Predicted effects of residue swaps in a minibinder against a SegE-like GIY-YIG domain protein

The target is a putative endonuclease SegE-like GIY-YIG domain-containing protein from Enterobacteriaceae.

Target sequence: MVDWLYSPDWSEDDITCGRYAGFVYVFFFPDTEEKYIGVKQIYKGIKDAKKIKESSIENGWREYKTSSKRVQDMIDSGMNYTRTILWAFPTMTEANYAEAMLIMIHSLDYNILNMAMMSKCRLPKGEQQRKMRGIIQTIEGWLN

Starting binder sequence: SKEEQKKRLQAQLDFMKKELPDLKEIHAQMERVINAKSKEEQVSLIAQMIALFEKEIAKNPENENAALIMELFAMALQRLKKQN

Computed backbone of the complex, before any changes:
């Protein structure tokens, strides 16, 4: 399993510092240029960082291969890949918003491995929408 | 694949009907995008859909969901244009 890469200004210490409940990530296969965008909860049963305690148990994020059987099979077959943590959020609600927005932006790409995910996601409203738009624009600048 | 892309686009239409239930002309245009026969047709039909969003936003500038969804499609269109 390759190590996690981190987008600018993010690090492993940030992920485990207790300020974040979940993150959005990308898996990239350079030989085929295929990609998968996903979200991961950092601690078991904890969807809001305010509930993180010293006794909280990590949710297997360090060895995570995605929930996609197709991506798991590609990794297990020995394809070269990278995995990058793009942004971490105080709540899983925010992380899920970011995943939905990113998948929508990348949904026309022929090389996207994600299946149809939008129907169960919601978009942010009000002030959180404005903040999320800024975060997504920053992430898209890094993915470009 | 093309079939997977159509499934993703159908899910986006279902989402748009939920979030923007009154924007029937935009829903109809999205149906045309889903049924496009070529990349060139997709680009043209999505550009037309963005123009419909722009009209909606001009009439109802407080419709933040329409503005957000339009922006996401505008970014997706630029990505589509970059593919060979």
């Amino acid at each position: 399993m390759v190590d996690w890469l981190y987008s600018p200004d993010w690090s492993e210490d940030d992920i485990t510092c207790g300020r974040y409940a979940g993150f959005v990530y990308v898996f990239f296969f350079p030989d085929t240029e295929e990609k998968y965008i996903g979200v991961k909860q950092i601690y078991k049963g904890i969807k809001d960082a305010k509930k993180i305690k010293e006794s909280s148990i990590e949710n297997g994020w360090r060895e995570y291969k995605t929930s996609s059987k197709r991506v798991q099979d590609m990794i297990d077959s020995g394809m070269n890949y990278t995995r990058t943590i793009l942004w971490a959020f105080p709540t899983m609600t925010e992380a899920n918003y970011a995943e939905a927005m990113l998948i929508m932006i990348h949904s026309l790409d022929y090389n996207i491995l994600n299946m149809a995910m939008m129907s169960k996601c919601r978009l942010p409203k009000g002030e959180q929408q404005r903040k999320m738009r800024g975060i997504i624009q920053t992430i898209e600048g890094w993915l470009n | 694949s093309k079939e997977e892309q159509k499934k993703r686009l159908q899910a986006q239409l279902d989402f748009m009907k939920k979030e923007l239930p009154d924007l029937k002309e935009i829903h109809a245009q999205m149906e045309r995008v889903i049924n496009a026969k070529s990349k060139e047709e997709q680009v043209s039909l999505i550009a037309q859909m963005i123009a419909l969003f722009e009209k909606e936003i001009a009439k109802n500038p407080e419709n933040e969901n329409a503005a957000l969804i339009m922006e996401l499609f505008a970014m997706a269109l630029q990505r589509l244009k970059k593919q060979n």

All structures and binding outcomes described here are computational predictions, and none has been measured.

The first candidate carries p.Arg8Ser in binder helix 1, where the arginine hydrogen-bonds to the backbone of target Ser107 and Asn114 and packs against Ile112 and Met115. Predicted affinity is essentially unchanged, and the starting design remains the parent. The serine only grazes the target, which suggests that the arginine's contacts are dispensable here.

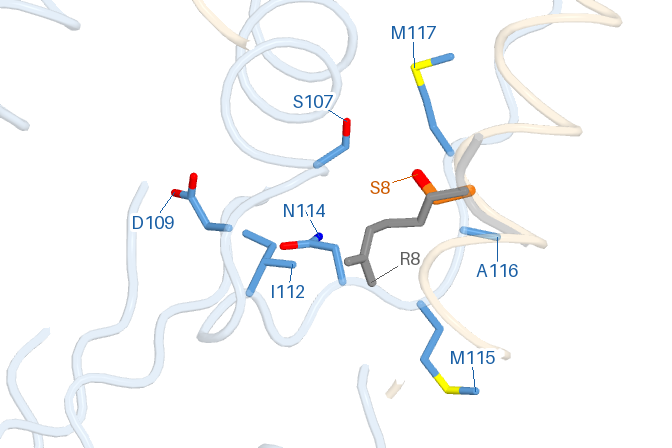
The p.Arg8Ser swap near target Ser107, Asn114 and Met115, with the old side chain in gray, the new one in orange and target residues in blue. Dashes in these pictures mark polar contacts in a single prediction; some don't hold up in repeat predictions, and the text doesn't count them.

The next candidate combines p.Glu4Asp, p.Glu64Asp and p.Leu72Val. Binder Glu4 forms a salt bridge with target Arg70, Glu64 brushes target Gly126 and Gln129, and Leu72, in helix 4, rests on target Met101, Met104 and Ile105. Predicted affinity is lower, so the parent stays. All three shorter side chains keep their partners. Valine may fill the hydrophobic patch less completely, but no swap is isolated.

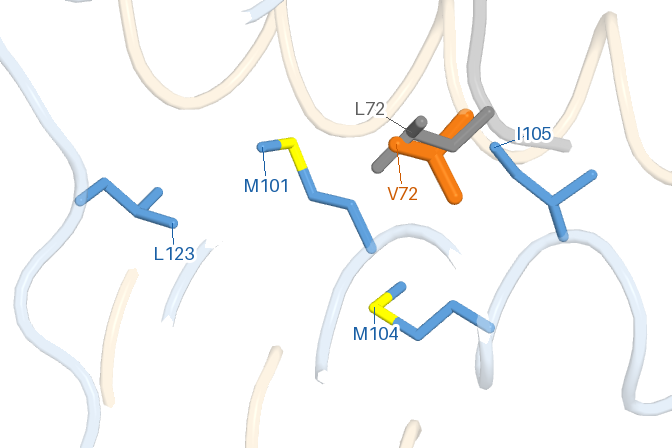
The p.Leu72Val swap with target Met101, Met104, Ile105 and Leu123.

Three swaps in helix 4 follow: p.Leu68Ser, p.Ala76Tyr and p.Arg79Thr. Leu68 lies against target Leu123, Pro124, Gln129 and Arg133, and Ala76 against target Ile105 and Leu108. Arg79 hydrogen-bonds to target His106 and pairs with Asp109 and Glu140. The set is predicted to destabilize the complex greatly and is discarded. Ser68 trades its packing for a hydrogen bond to target Gln129, Thr79 loses the salt bridges, and Tyr76 puts a ring where a methyl group sat. Any of these could contribute.

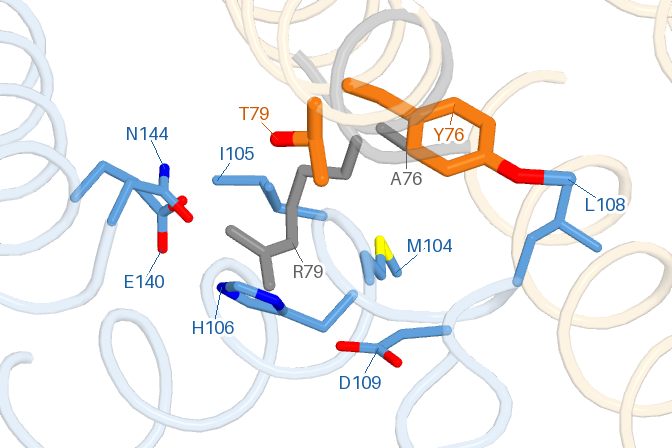
The p.Arg79Thr and p.Ala76Tyr swaps with target Ile105, His106, Leu108, Asp109 and Glu140.

Another candidate brings together p.Lys7Ile, p.Arg8Phe and p.Leu72Asp. Lys7 is at the fringe, near target Ala116, while Arg8 bonds to the target backbone and Leu72 covers target Met101, Met104 and Ile105. Predicted affinity is far lower, and the parent is retained. No reliable bound arrangement emerges, so new contacts cannot be described. Placing a carboxylate against a hydrophobic patch is a plausible cause, although the other swaps may share the cost.

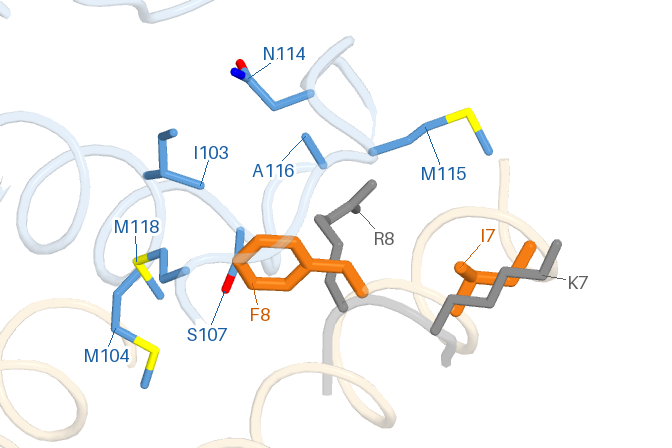
The p.Arg8Phe and p.Lys7Ile swaps with target Ser107, Asn114, Met115 and Ala116.

The swaps p.Leu9Glu, p.Ala11Val and p.Glu64Asp are tested together. Leu9 packs against target Leu108, whereas Ala11 only skims target Ala116, Met118 and Ser119, and Glu64 is similarly peripheral. The combination is predicted to destabilize the complex and is dropped. Val11 reaches target Met117, Asp64 stays marginal, and Glu9 sets a charge against target Leu108. That mismatch may be responsible, though p.Glu64Asp has now appeared in two candidates with lower predicted affinity.

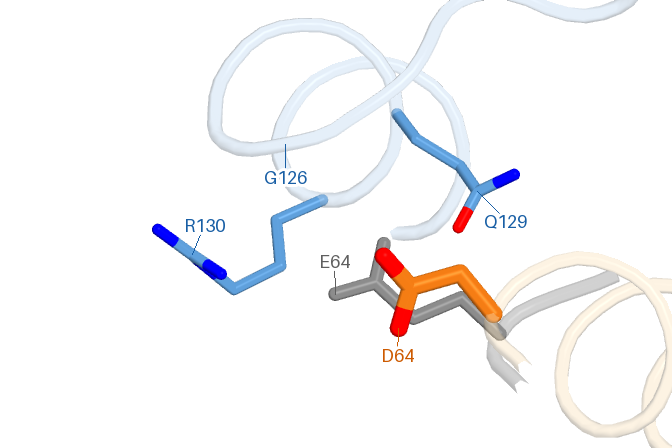
The p.Glu64Asp swap with target Gly126, Gln129 and Arg130.

On its own, p.Ala76Met lengthens the small side chain that meets target Ile105 and Leu108. Predicted affinity is lower, and alanine stays. Methionine adds contact with target Met104, but binder Leu68 loses target Pro124 and Gln83 loses its hydrogen bond to the backbone of target Tyr110. The extra bulk may disturb the seating of helix 4.

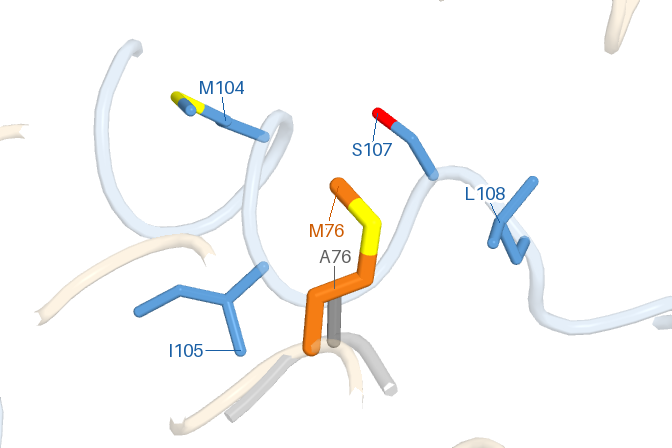
The p.Ala76Met swap with target Met104, Ile105 and Leu108.

With p.Leu72Tyr, an aromatic ring replaces the leucine on target Met101, Met104 and Ile105. Predicted affinity is about the same, so the swap is not adopted. The tyrosine hydrogen-bonds to target Tyr97 and reaches Ile136 but gives up Met104, while binder Leu68 loses some packing. The site appears to have room for a ring, with gains and losses roughly cancelling.

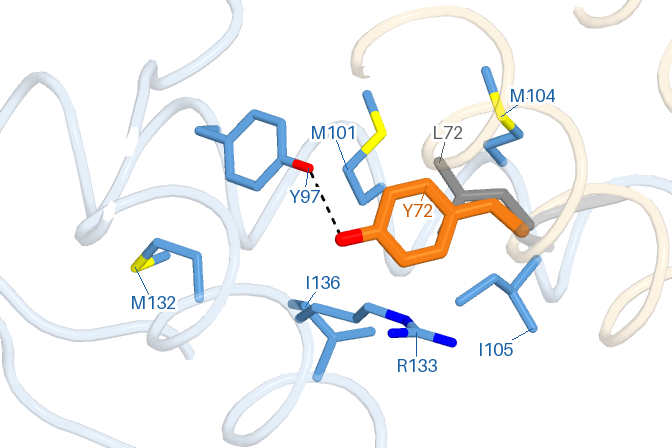
The p.Leu72Tyr swap with target Tyr97, Met101, Met104, Ile105 and Ile136.

The swap p.Leu77Phe alters a helix 4 residue that has no consistent contact with the target. It is predicted to stabilize the complex, and this candidate becomes the parent. Phe77 itself only brushes target Leu108, but binder Ser1, Lys2 and Gln5 now engage target Tyr110, while Arg79 loses its salt bridge to target Glu140. The benefit may be indirect, with the ring adjusting how the binder's helices sit together.

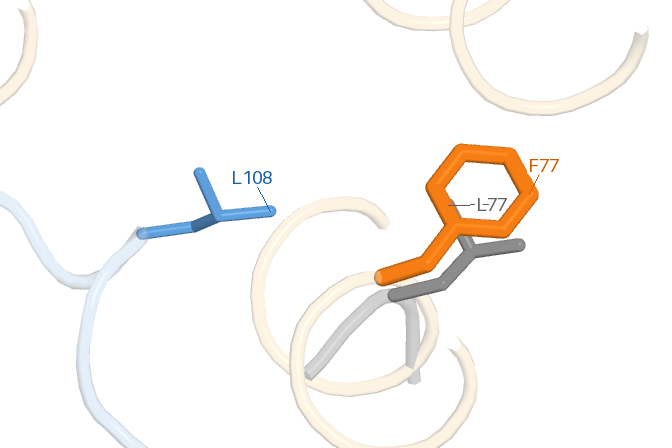
The p.Leu77Phe swap with target Leu108.

On this parent, the next candidate introduces p.Ala11Asp, p.Gln12Asn and p.Met75Gln. Ala11 touches target Ala116, Gln12 hydrogen-bonds to target Ser107 and touches Met118, and Met75 lies on target Ile105 and Glu140. Predicted affinity is higher, and all three swaps pass into the new parent. Asp11 keeps target Ala116, Asn12 keeps the bond to Ser107, and Gln75 keeps Ile105. Binder Phe73 shifts from target Leu108 to Met104. Polar side chains seem to suit these positions, but the contacts neither explain the gain clearly nor single out one swap.

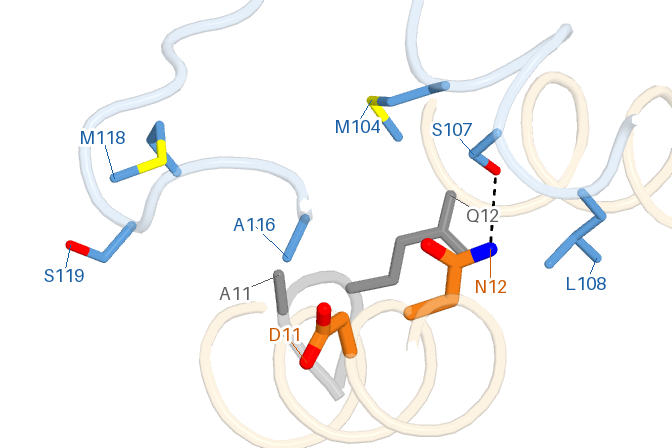
The p.Ala11Asp and p.Gln12Asn swaps with target Ser107, Ala116 and Met118.

The swap p.Leu23Phe falls in a binder loop, at a position with no lasting target contact. Predicted affinity hardly moves, and the parent stands. The phenylalanine also stays clear of the target, which probably accounts for the neutral result.

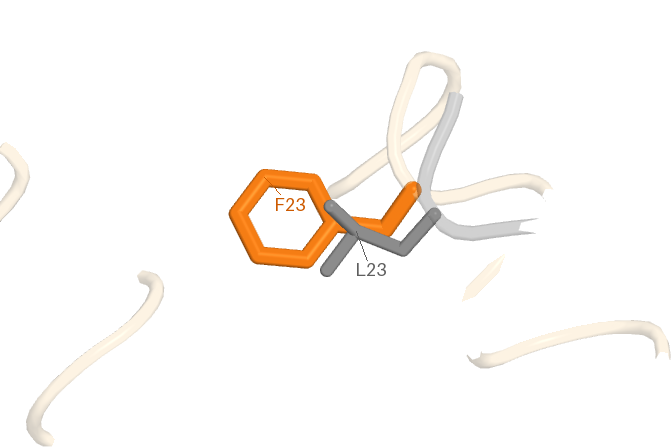
The p.Leu23Phe swap, with no target residue close enough to be drawn.

A further candidate combines p.Arg8Met, p.Leu68Gln and p.Leu72Met. In this parent, Arg8 hydrogen-bonds to the backbone of target Ser107 and Asp109. Leu68 packs against target Leu123, Pro124, Gln129 and Arg133, and Leu72 against target Met101, Met104, Ile105 and Leu123. Predicted affinity is much lower, and the swaps are set aside. Met8 loses the hydrogen bonds, Gln68 bonds to the backbone of target Pro124 but leaves Arg133, and Met72 keeps the leucine's partners. Since serine is tolerated at position 8 in the starting design, the lost bonds alone are an unlikely explanation, and the size of the drop remains unexplained.

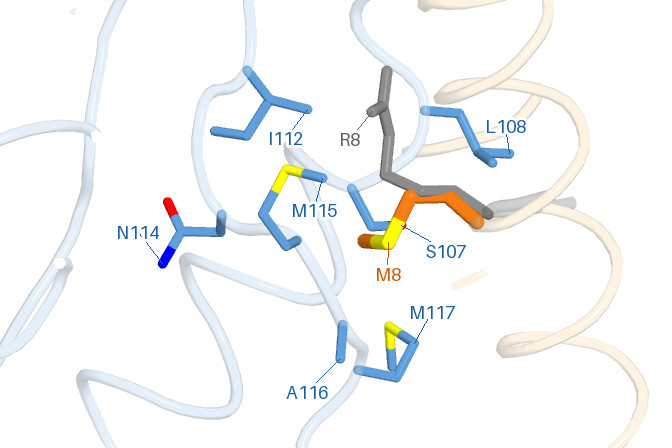
The p.Arg8Met swap with target Ser107, Ile112, Ala116 and Met117.

Next come p.Asn65Val, p.Ala76Met and p.Arg79Asn. Asn65 grazes target Gln129, Ala76 meets target Ile105 and Leu108, and Arg79 hydrogen-bonds to target His106 and Asn144 and pairs with Asp109. Together the swaps are predicted to destabilize the complex, and none is kept. Val65 touches target Lys125, Met76 keeps the alanine's partners, and Asn79 has only a bond to the backbone of target Ile105. Because p.Ala76Met alone lowers predicted affinity in the starting design, the loss cannot be assigned to removing the arginine.

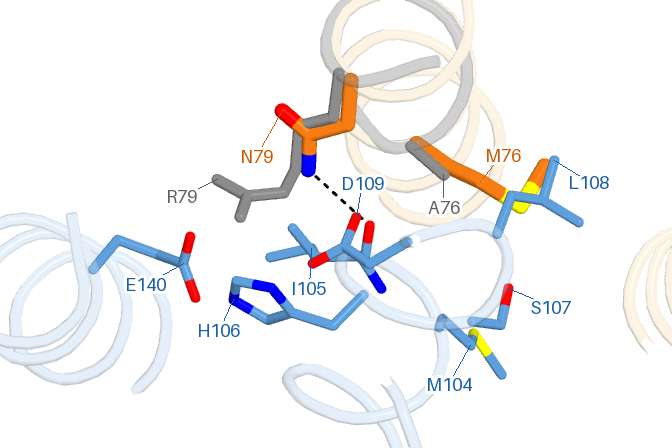
The p.Arg79Asn and p.Ala76Met swaps with target Ile105, His106, Leu108 and Asp109.

The swap p.Ala76Tyr is now tested alone, at the contact with target Ile105 and Leu108. Predicted affinity is far lower, leaving the parent in place. Tyrosine touches the same residues, but binder Leu68, Leu72 and Gln83 each lose a target contact. The ring probably wedges helix 4 away from the surface, and it could by itself account for the earlier large loss in the candidate containing it.

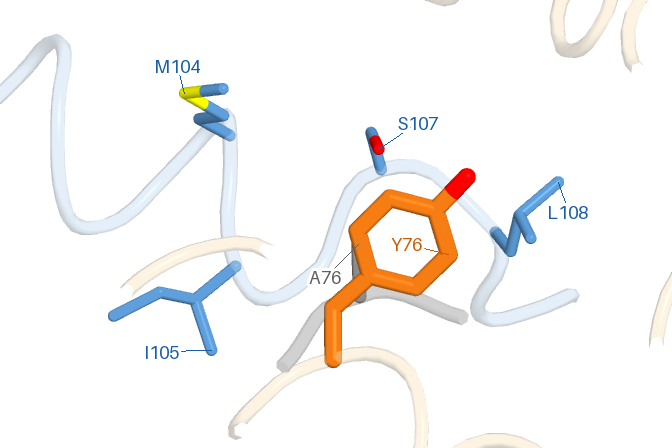
The p.Ala76Tyr swap with target Met104, Ile105, Ser107 and Leu108.

With p.Ala76Trp, an indole replaces the same methyl group facing target Ile105 and Leu108. This swap is predicted to destabilize the complex severely and is not retained. Tryptophan finds no new partner, and binder Leu72 again loses target Leu123, consistent with too little room for an aromatic side chain.

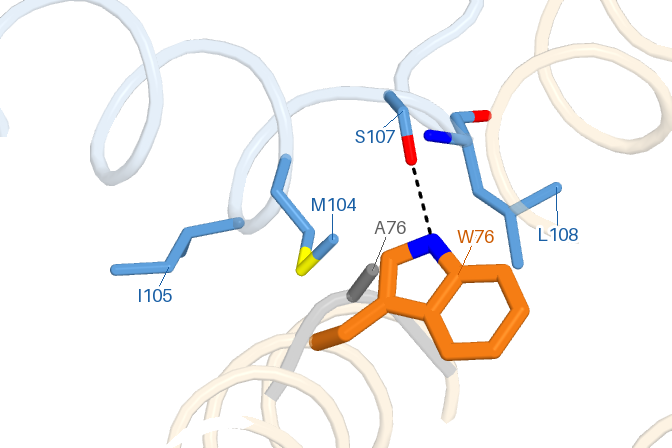
The p.Ala76Trp swap with target Met104, Ile105, Ser107 and Leu108.

The following candidate carries p.Arg8Gln, p.Lys18Thr and p.Leu72Ile. Arg8 bonds to the backbone of target Ser107 and Asp109, Lys18 to that of target Ser119, and Leu72 sits on the hydrophobic patch around target Met104. Predicted affinity is comparable to that of the parent, which stays. Gln8 bonds instead to the backbone of target Ala116, Thr18 makes no steady contact, and Ile72 preserves the leucine's partners. Unless opposing effects cancel, the original hydrogen bonds contribute little and isoleucine is an adequate substitute.

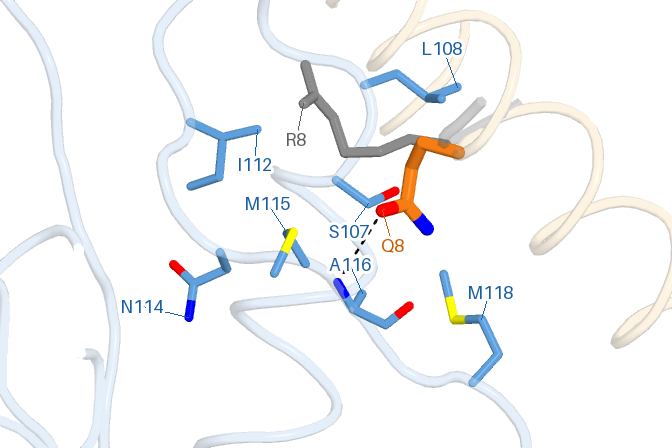
The p.Arg8Gln swap with target Ser107, Leu108 and Ala116.

The swap p.Asp11Glu extends the acidic side chain that touches target Ala116. It is predicted to leave the stability of the complex about unchanged, and aspartate is kept. Glutamate also reaches target Met118, but neither acid has a charged partner, which may be why length matters little.

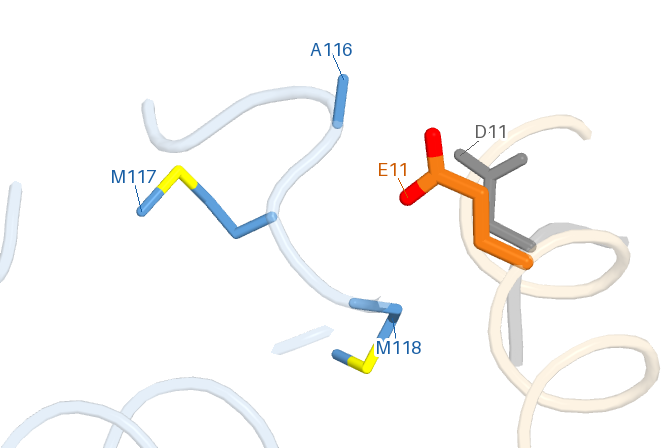
The p.Asp11Glu swap with target Ala116, Met117 and Met118.

In p.Ala76Val, the side chain against target Ile105 and Leu108 grows by two methyl groups. Predicted affinity is lower, and the parent is unchanged. Valine adds contact with target Met104 without any loss of contacts elsewhere. Even modest bulk appears to crowd this site, and valine's weaker preference for helices may add to the cost.

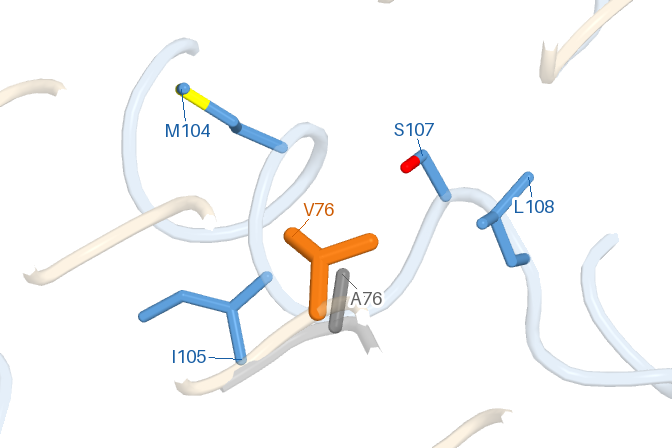
The p.Ala76Val swap with target Met104, Ile105 and Leu108.

Tested singly, p.Leu68Gln replaces the leucine on target Leu123, Pro124, Gln129 and Arg133. There is no appreciable change in predicted affinity, so leucine remains. Glutamine leaves target Leu123 and Arg133 but hydrogen-bonds to the backbone of Pro124, which may compensate. The earlier large drop with p.Arg8Met and p.Leu72Met therefore seems to require at least one of those swaps.

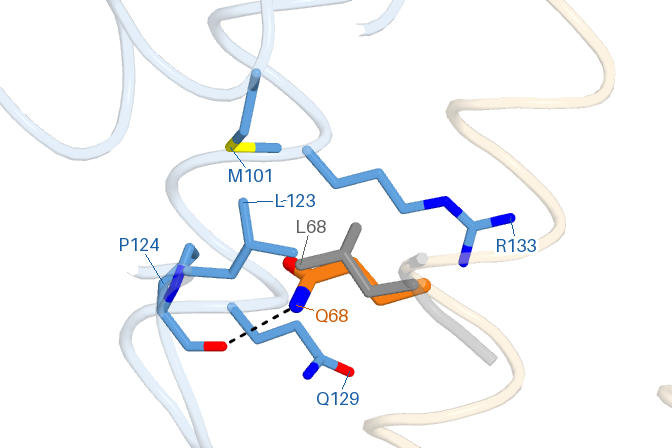
The p.Leu68Gln swap with target Leu123, Pro124, Gln129 and Arg133.

Another candidate joins p.Glu4Arg, p.Ala76Ile and p.Arg79Met. Glu4 pairs with target Arg70, Ala76 meets target Ile105 and Leu108, and Arg79 engages target His106, Asp109 and Asn144. The set is predicted to destabilize the complex strongly and is not carried forward. Arg4 places a positive charge beside target Arg70, Met79 retains only packing on target Ile105, and Ile76 reaches target Met104 from a position that has not tolerated growth. Repulsion, lost polar contacts and crowding may all contribute.

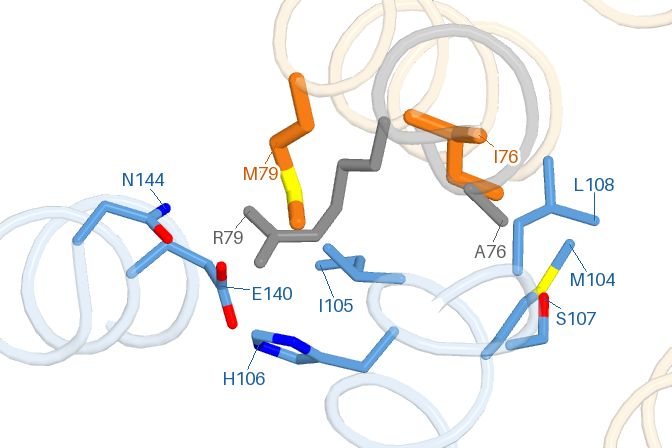
The p.Arg79Met and p.Ala76Ile swaps with target Met104, Ile105, His106 and Leu108.

The best design overall carries p.Ala11Asp, p.Gln12Asn, p.Met75Gln and p.Leu77Phe. Its predicted affinity is higher than that of the starting design, and its interface is modelled with confidence.

Final binder sequence: SKEEQKKRLQDNLDFMKKELPDLKEIHAQMERVINAKSKEEQVSLIAQMIALFEKEIAKNPENENAALIMELFAQAFQRLKKQN

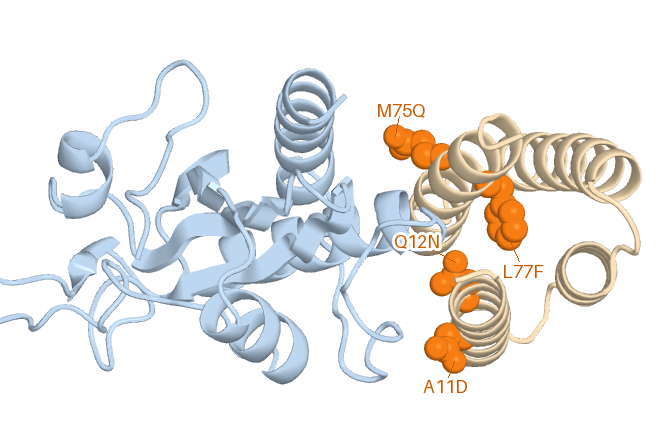
The final complex, with the target in pale blue, the binder in pale orange and side chains that differ from the start as orange spheres.

The predictions favor a binder whose helix 4 lies closely against target Met101, Met104, Ile105 and Leu108, with Leu9 and Phe15 of helix 1 adding hydrophobic cover. The clearest preference is for alanine at binder position 76, where every larger residue tested alone lowers predicted affinity, and aromatic rings do so most. Position 72 suits leucine and accepts tyrosine and apparently isoleucine, while valine, methionine and aspartate appear only in unfavorable combinations. Phenylalanine is favored at position 77, beside target Leu108, and binder Phe73 and Leu80 extend the nonpolar face.

Around this core, the predictions favor Asp11, Asn12 and Gln75 as a group, with Asn12 hydrogen-bonding to target Ser107. Position 8 accepts arginine, serine or, in combination, glutamine, and position 68 accepts leucine or glutamine. The salt bridges from binder Glu4, Glu71 and Arg79 to target Arg70, Arg133 and Asp109, respectively, are reasonable to keep, although none is tested in isolation. The predictions argue against bulk at position 76 and, less conclusively, against acids at positions 9 and 72 or a positive charge facing target Arg70.